Interviewer: The target is a phage protein, or possibly one domain of it, with this sequence: MIKRLNVKKNVRLLGVQWNGANISECVSFCRYCHFSDGWMFIMFKENIIRLNKGDWIIALTDKEFTVINNETYQYLFDKPKDVENGGE

The starting design is an 80-residue minibinder: QKLGKYIDEEEFNKKSNEDPELDLMKELAKVIYRGYPEEELEEVAEEYLEAFKKRASPEEVQRMKNHIEFFRNYYRKLYQ

In silico complex, binder last:
Amino acid sequence: MIKRLNVKKNVRLLGVQWNGANISECVSFCRYCHFSDGWMFIMFKENIIRLNKGDWIIALTDKEFTVINNETYQYLFDKPKDVENGGE
Amino acid sequence: QKLGKYIDEEEFNKKSNEDPELDLMKELAKVIYRGYPEEELEEVAEEYLEAFKKRASPEEVQRMKNHIEFFRNYYRKLYQ
Repeated sequence: MIKRLNVKKNVRLLGVQWNGANISECVSFCRYCHFSDGWMFIMFKENIIRLNKGDWIIALTDKEFTVINNETYQYLFDKPKDVENGGE
Repeated sequence: QKLGKYIDEEEFNKKSNEDPELDLMKELAKVIYRGYPEEELEEVAEEYLEAFKKRASPEEVQRMKNHIEFFRNYYRKLYQ
């Protein structure tokens, strides 16, 4: 049965966009994120997901991450806020 | 038994146009996650490299070798 899901009011998600250069941000943000010879990818269990430039790594919890493309990100989220600017 | 990879030449040629390097990385991740011996990781890597060399540029082969080295180092760091 398909169900309507509602996000709790105080849930705030963190994410980082792979821009083709911000290796340190991505690998420090997500412990499953790795960079090798031009590839940015997520390795979790038996799965490999290669990121394309513009893809977002989103933390669902401190241990669970997902990757979405920029078009999907723009459909689901408003403009992102920097953490330093009080985007809590 | 074998690692379970039967490679029909016609099927392999068809599939290698998709993303054989990603397929290799997924197979190596499987070896690591399931805790198979490091020799298994090397056998999988060699099998894919041999098939890939028949159709790939030297640059593509070298990139695949670099990815294999990444997984080898990752394996050793994890299971040392």

Where does it sit?

Designer: Its second and fourth helices lie across the target's strands, covering W39, F41, M43 and I48, with the charged loop residues D37, K45 and E46 alongside. All the structures and effects described here come from computer predictions of the interface, not from measurements.

Interviewer: What happens with L to M at binder position 24?

Designer: L24, in helix 2, has no lasting contact with the target. The mutation is expected to help, and this candidate becomes the baseline. M24 makes no lasting contact either, so the contacts don't explain the gain.

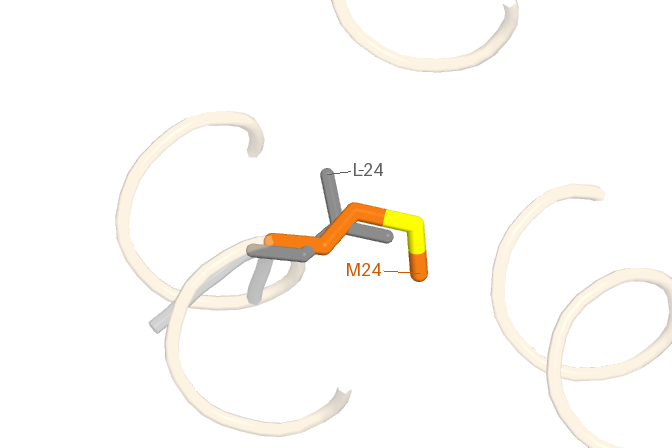
L to M at position 24, with no target residue near enough to draw; close-ups show old side chains in gray, new ones in orange and target residues in blue. Throughout, dashed lines are the polar contacts of just the one model drawn; only those that persist from model to model count as bonds in the text.

Interviewer: And L to F at position 3, G to A at 4 and K to P at 30?

Designer: L3 and G4 are loop residues off the interface, while K30 in helix 2 rests against target E46. The modelled interaction gets much weaker, and the binder cannot be placed reliably. Proline may disrupt the helix, though its effect isn't isolated.

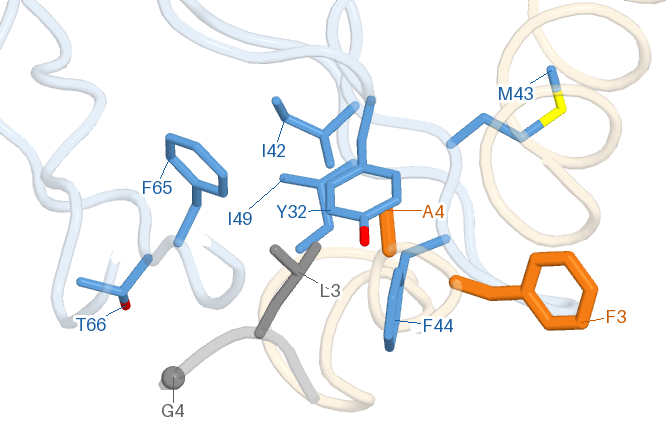
L to F at position 3 and G to A at 4, overlaid on the earlier pose near target Y32, F44 and F65.

Interviewer: What about Y to W at position 74?

Designer: Y74, in helix 4, touches target H34 and M43. The swap is expected to hurt. Tryptophan keeps M43 but loses H34, suggesting that the larger ring fits this spot less well.

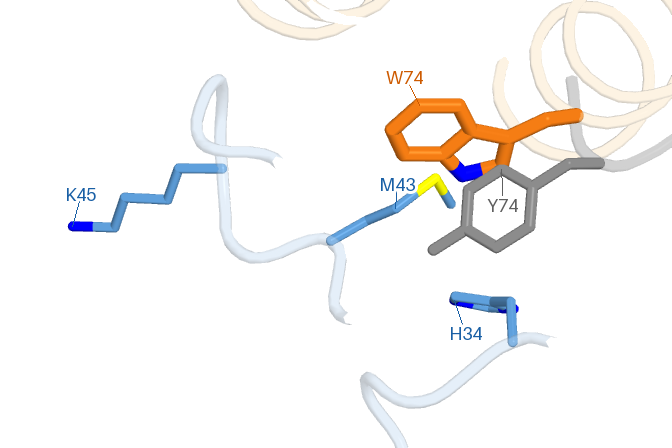
Y to W at position 74, with target H34, M43 and K45.

Interviewer: Suppose N to L at position 66 comes with F to W at 70?

Designer: Both are in helix 4: N66 hydrogen-bonds to target D37, and F70 lies against H34, S36, F41 and M43. The pair is expected to hurt badly, and no dependable binding arrangement emerges. Losing a polar partner for D37, crowding the ring's space, or both could be responsible.

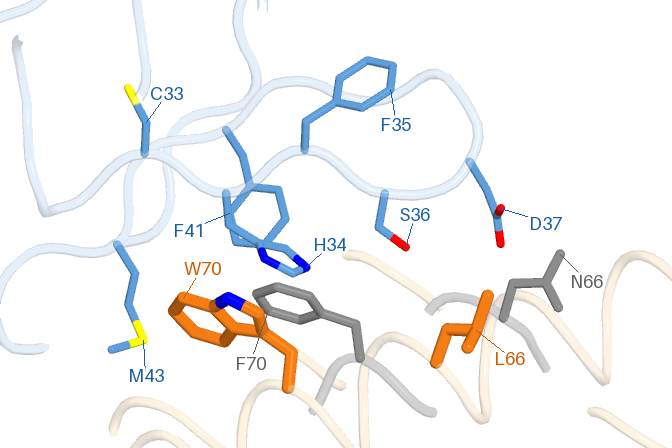
N to L at position 66 and F to W at 70, with target H34, S36, D37, F41 and M43.

Interviewer: How does Y to H at position 6 fare?

Designer: Y6 is in a loop and doesn't engage the target. The modelled interaction is about the same, so the baseline stays. H6 doesn't engage it either, while binder H67 merely shifts its hydrogen bond from the backbone of target S36 to the side chain.

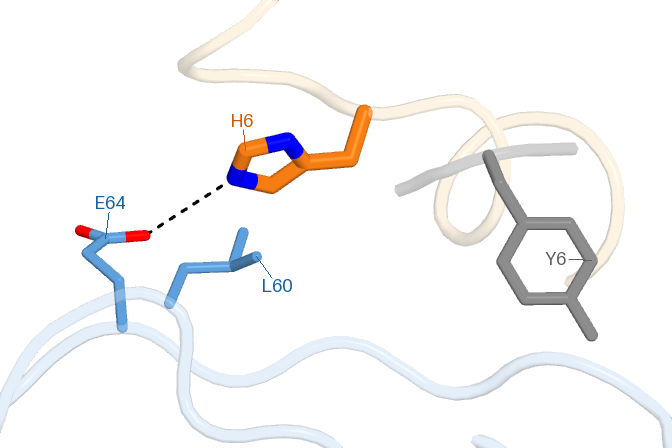
Y to H at position 6, with the old binder overlaid on the new pose near target L60 and E64.

Interviewer: Take Q to F at position 1, L to F at 3 and L to Y at 22.

Designer: Only L22, in helix 2, holds contacts, with target W39 and I48. The modelled interaction gets weaker. Y22 keeps both and hydrogen-bonds to the I48 backbone, but binder R63 comes off W39, and the new phenylalanines find no steady partner. An added hydrogen bond evidently doesn't guarantee a gain, though no single mutation can be blamed.

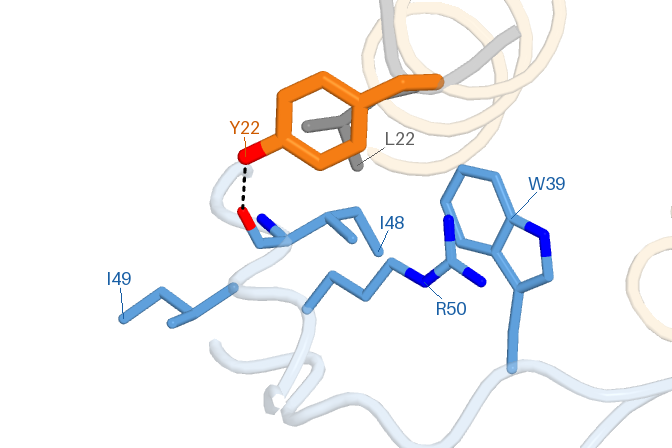
L to Y at position 22, with target W39, I48, I49 and R50.

Interviewer: What of Y to N at position 33 with L to K at 78?

Designer: Y33 in helix 2 leans on target K45 and E46, and L78 in helix 4 is off the interface. Together the mutations are expected to help, and both enter the baseline. N33 keeps those neighbors and adds a hydrogen bond to E46, while K78 stays clear. The gain could come from that bond or from lysine better suiting the binder's surface.

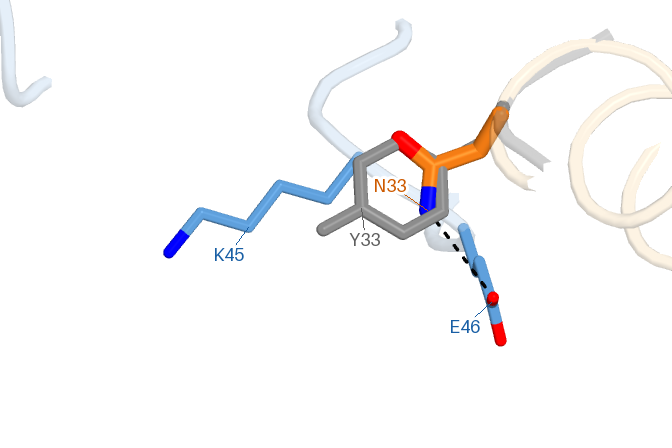
Y to N at position 33, with target K45 and E46.

Interviewer: And P to A at position 20, N back to Y at 33 and Y to E at 36?

Designer: N33 has that bond to target E46, whereas P20 in helix 2 and Y36 in a loop lack steady contacts. The modelled interaction gets stronger, making this the baseline. Y33 touches K45 and E46 without the bond, A20 and E36 remain off the interface, and binder E18 now meets target W39. Removing proline may let the helix settle, but that isn't isolated. The bond at 33 appears dispensable.

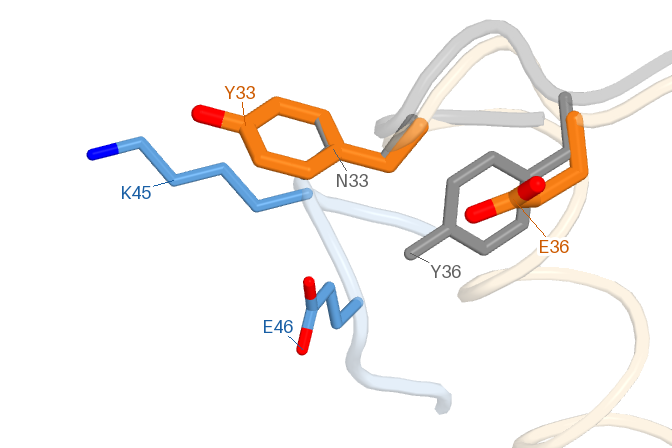
N to Y at position 33 and Y to E at 36, with target K45 and E46.

Interviewer: What follows from K to Q at position 30 and R to W at 34?

Designer: From helix 2, K30 touches target E46 and R34 forms a salt bridge with it. This combination is expected to hurt. Q30 still reaches E46, but W34 only grazes it. Binder M25 also loses target I48, and F70 loses M43. Removing positive charge beside the glutamate is a plausible cause.

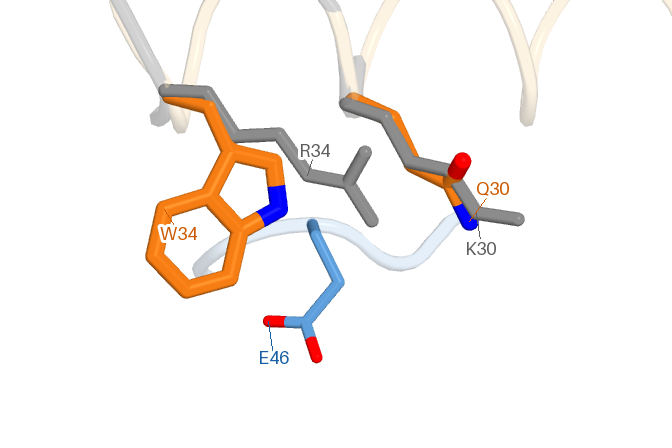
K to Q at position 30 and R to W at 34, with target E46.

Interviewer: Consider E to F at position 21, A to L at 29 and F to V at 70.

Designer: In helix 2, E21 touches target W39, and A29 nestles against M43, E46 and I48. F70 covers the patch around target F41. The modelled interaction gets far weaker, with no trustworthy placement. Leucine may be too big and valine too small, but the three effects can't be separated.

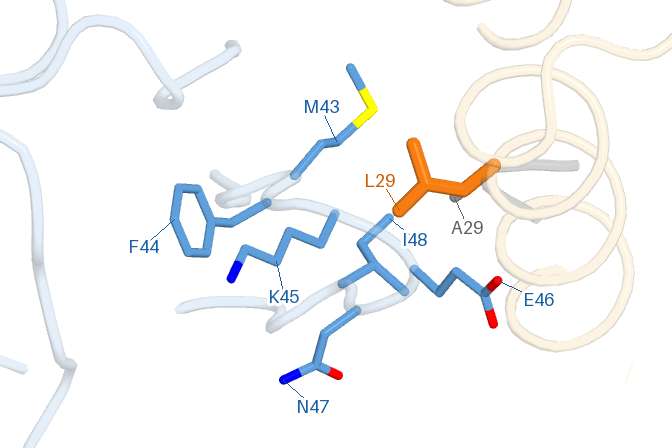
A to L at position 29, with target M43, E46 and I48.

Interviewer: What does K to F at position 26 do alone?

Designer: K26, in helix 2, lies along target I48. The mutation is expected to hurt. F26 meets E46 and N47 instead, probably a poor trade, since a nonpolar ring ends up beside polar residues and the I48 contact is lost.

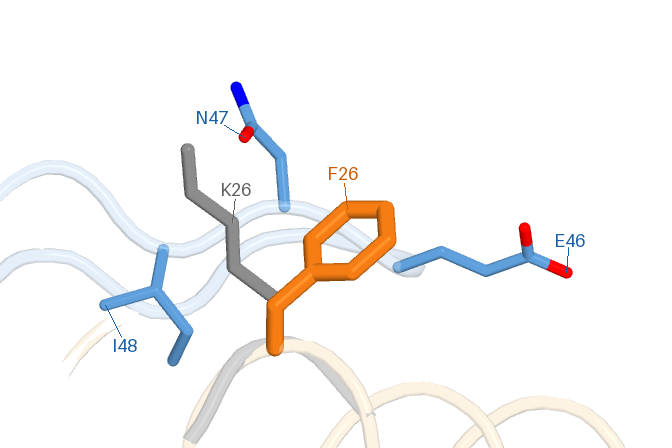
K to F at position 26, with target E46, N47 and I48.

Interviewer: And K to L at position 26, with R to A at 63 and F to T at 71?

Designer: K26 touches target I48. In helix 4, R63 touches D37 and W39, and F71 touches M43 and I48. The modelled interaction becomes much weaker, and the binder's position is uncertain. Shrinking R63 and F71 may strip away packing, although L26 could contribute.

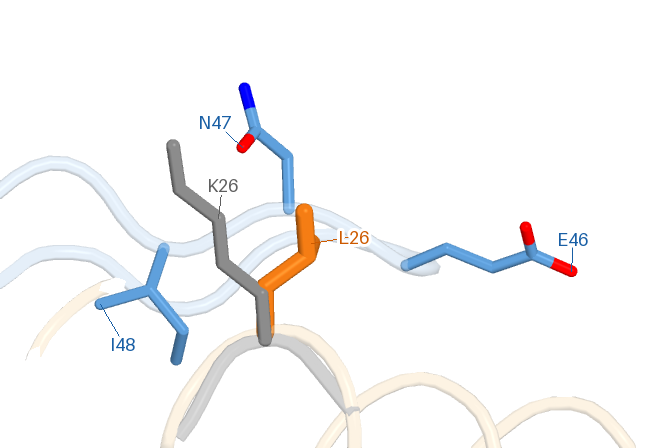
K to L at position 26, overlaid on the earlier pose beside target E46, N47 and I48.

Interviewer: How about F to Y at position 70?

Designer: F70 contacts target H34, S36, F41 and M43. Little change is expected, and the baseline keeps phenylalanine. Tyrosine hydrogen-bonds to H34 but gives up M43, while binder F71 picks up F41. The gains and the loss may roughly cancel.

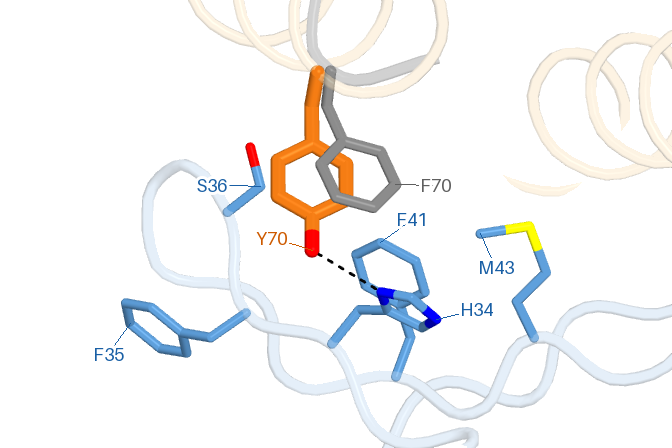
F to Y at position 70, with target H34, S36, F41 and M43.

Interviewer: What if L to M at position 22 accompanies Y to I at 33?

Designer: In this baseline, L22 touches target I48, and Y33 touches K45 and E46. The pair is expected to hurt. M22 extends to W39 and R50 as well, but I33 loses K45, binder A29 loses E46, and F70 loses M43. Those losses may outweigh methionine's reach, though neither mutation appears alone.

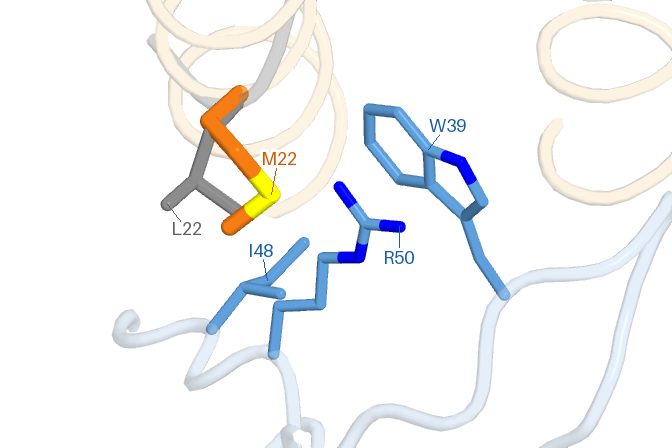
L to M at position 22, with target W39, I48 and R50.

Interviewer: And E to G at position 18 with A to I at 29?

Designer: E18, in helix 2, touches target W39 and forms a salt bridge with R50. A29 sits against M43, E46 and I48. This candidate's modelled interaction is weaker. G18 loses the bridge and hardly reaches W39. Binder I29, L22 and F71 all lose I48, although L22 gains W39 and R34 presses against E46. Either the missing bridge or a bulky residue wedging the helices off I48 could explain it.

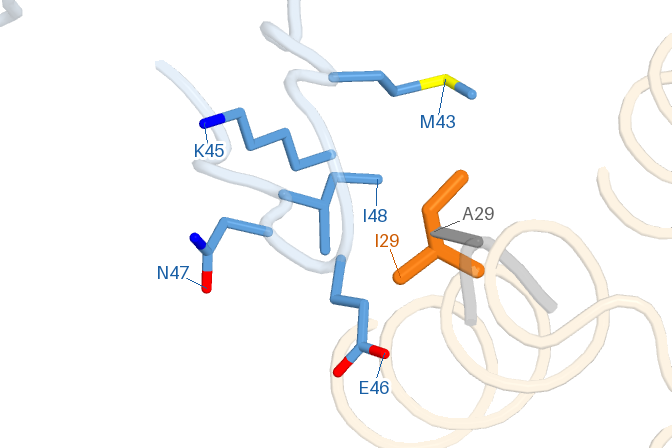
A to I at position 29, with target M43, E46 and I48.

Interviewer: What about R to K at position 34?

Designer: R34 pairs with the charge of target E46. The modelled interaction holds about level, and arginine stays in the baseline. Lysine preserves the salt bridge, suggesting that charge matters more here than exact shape.

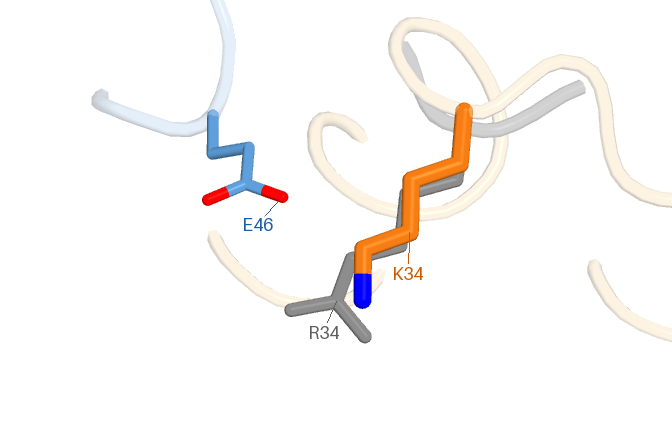
R to K at position 34, with target E46.

Interviewer: And H to I at position 67?

Designer: H67, in helix 4, hydrogen-bonds to the backbone of target S36 and fits against S36, D37 and W39. The mutation is expected to hurt greatly. Isoleucine retains only W39. Binder E21 gains a hydrogen bond to W39 and L22 now touches it, but these apparently cannot replace histidine's polar hold on S36 and D37.

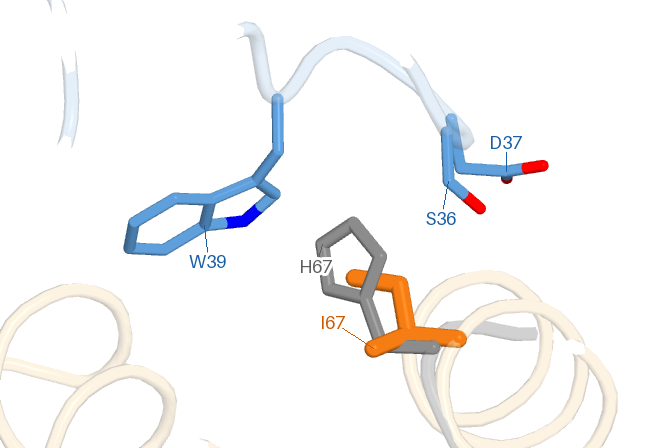
H to I at position 67, with target S36, D37 and W39.

Interviewer: Which design comes out best overall?

Designer: The one carrying P to A at position 20, L to M at 24, Y to E at 36 and L to K at 78: QKLGKYIDEEEFNKKSNEDAELDMMKELAKVIYRGEPEEELEEVAEEYLEAFKKRASPEEVQRMKNHIEFFRNYYRKKYQ

Its modelled interaction is far stronger than the starting design's, and its interface is confidently predicted. None of the four changed residues steadily touches the target, so any benefit from them is presumably indirect.

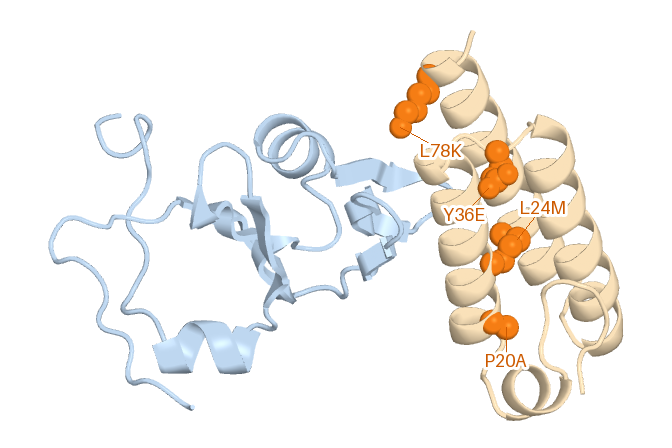
The whole final complex, with the target in pale blue, the binder in pale orange and side chains that differ from the start as orange spheres.

Interviewer: So what does this target want from a binder?

Designer: The predictions favor covering target W39, F41, M43 and I48 with nonpolar side chains like binder L22, M25, F70 and F71, with a small residue at 29 and tyrosine at 33. Around that patch they favor polar partners: binder E18 for target R50, N66 for D37, H67 for S36, and arginine or lysine at 34 for E46.

Single mutations give the clearest guidance: histidine over isoleucine at 67, lysine over phenylalanine at 26, tyrosine over tryptophan at 74, and either phenylalanine or tyrosine at 70. Less certainly, the combined mutations argue against proline within helix 2, bulk at 29, smaller side chains at 63, 70 or 71, and removing the positive charge beside target E46.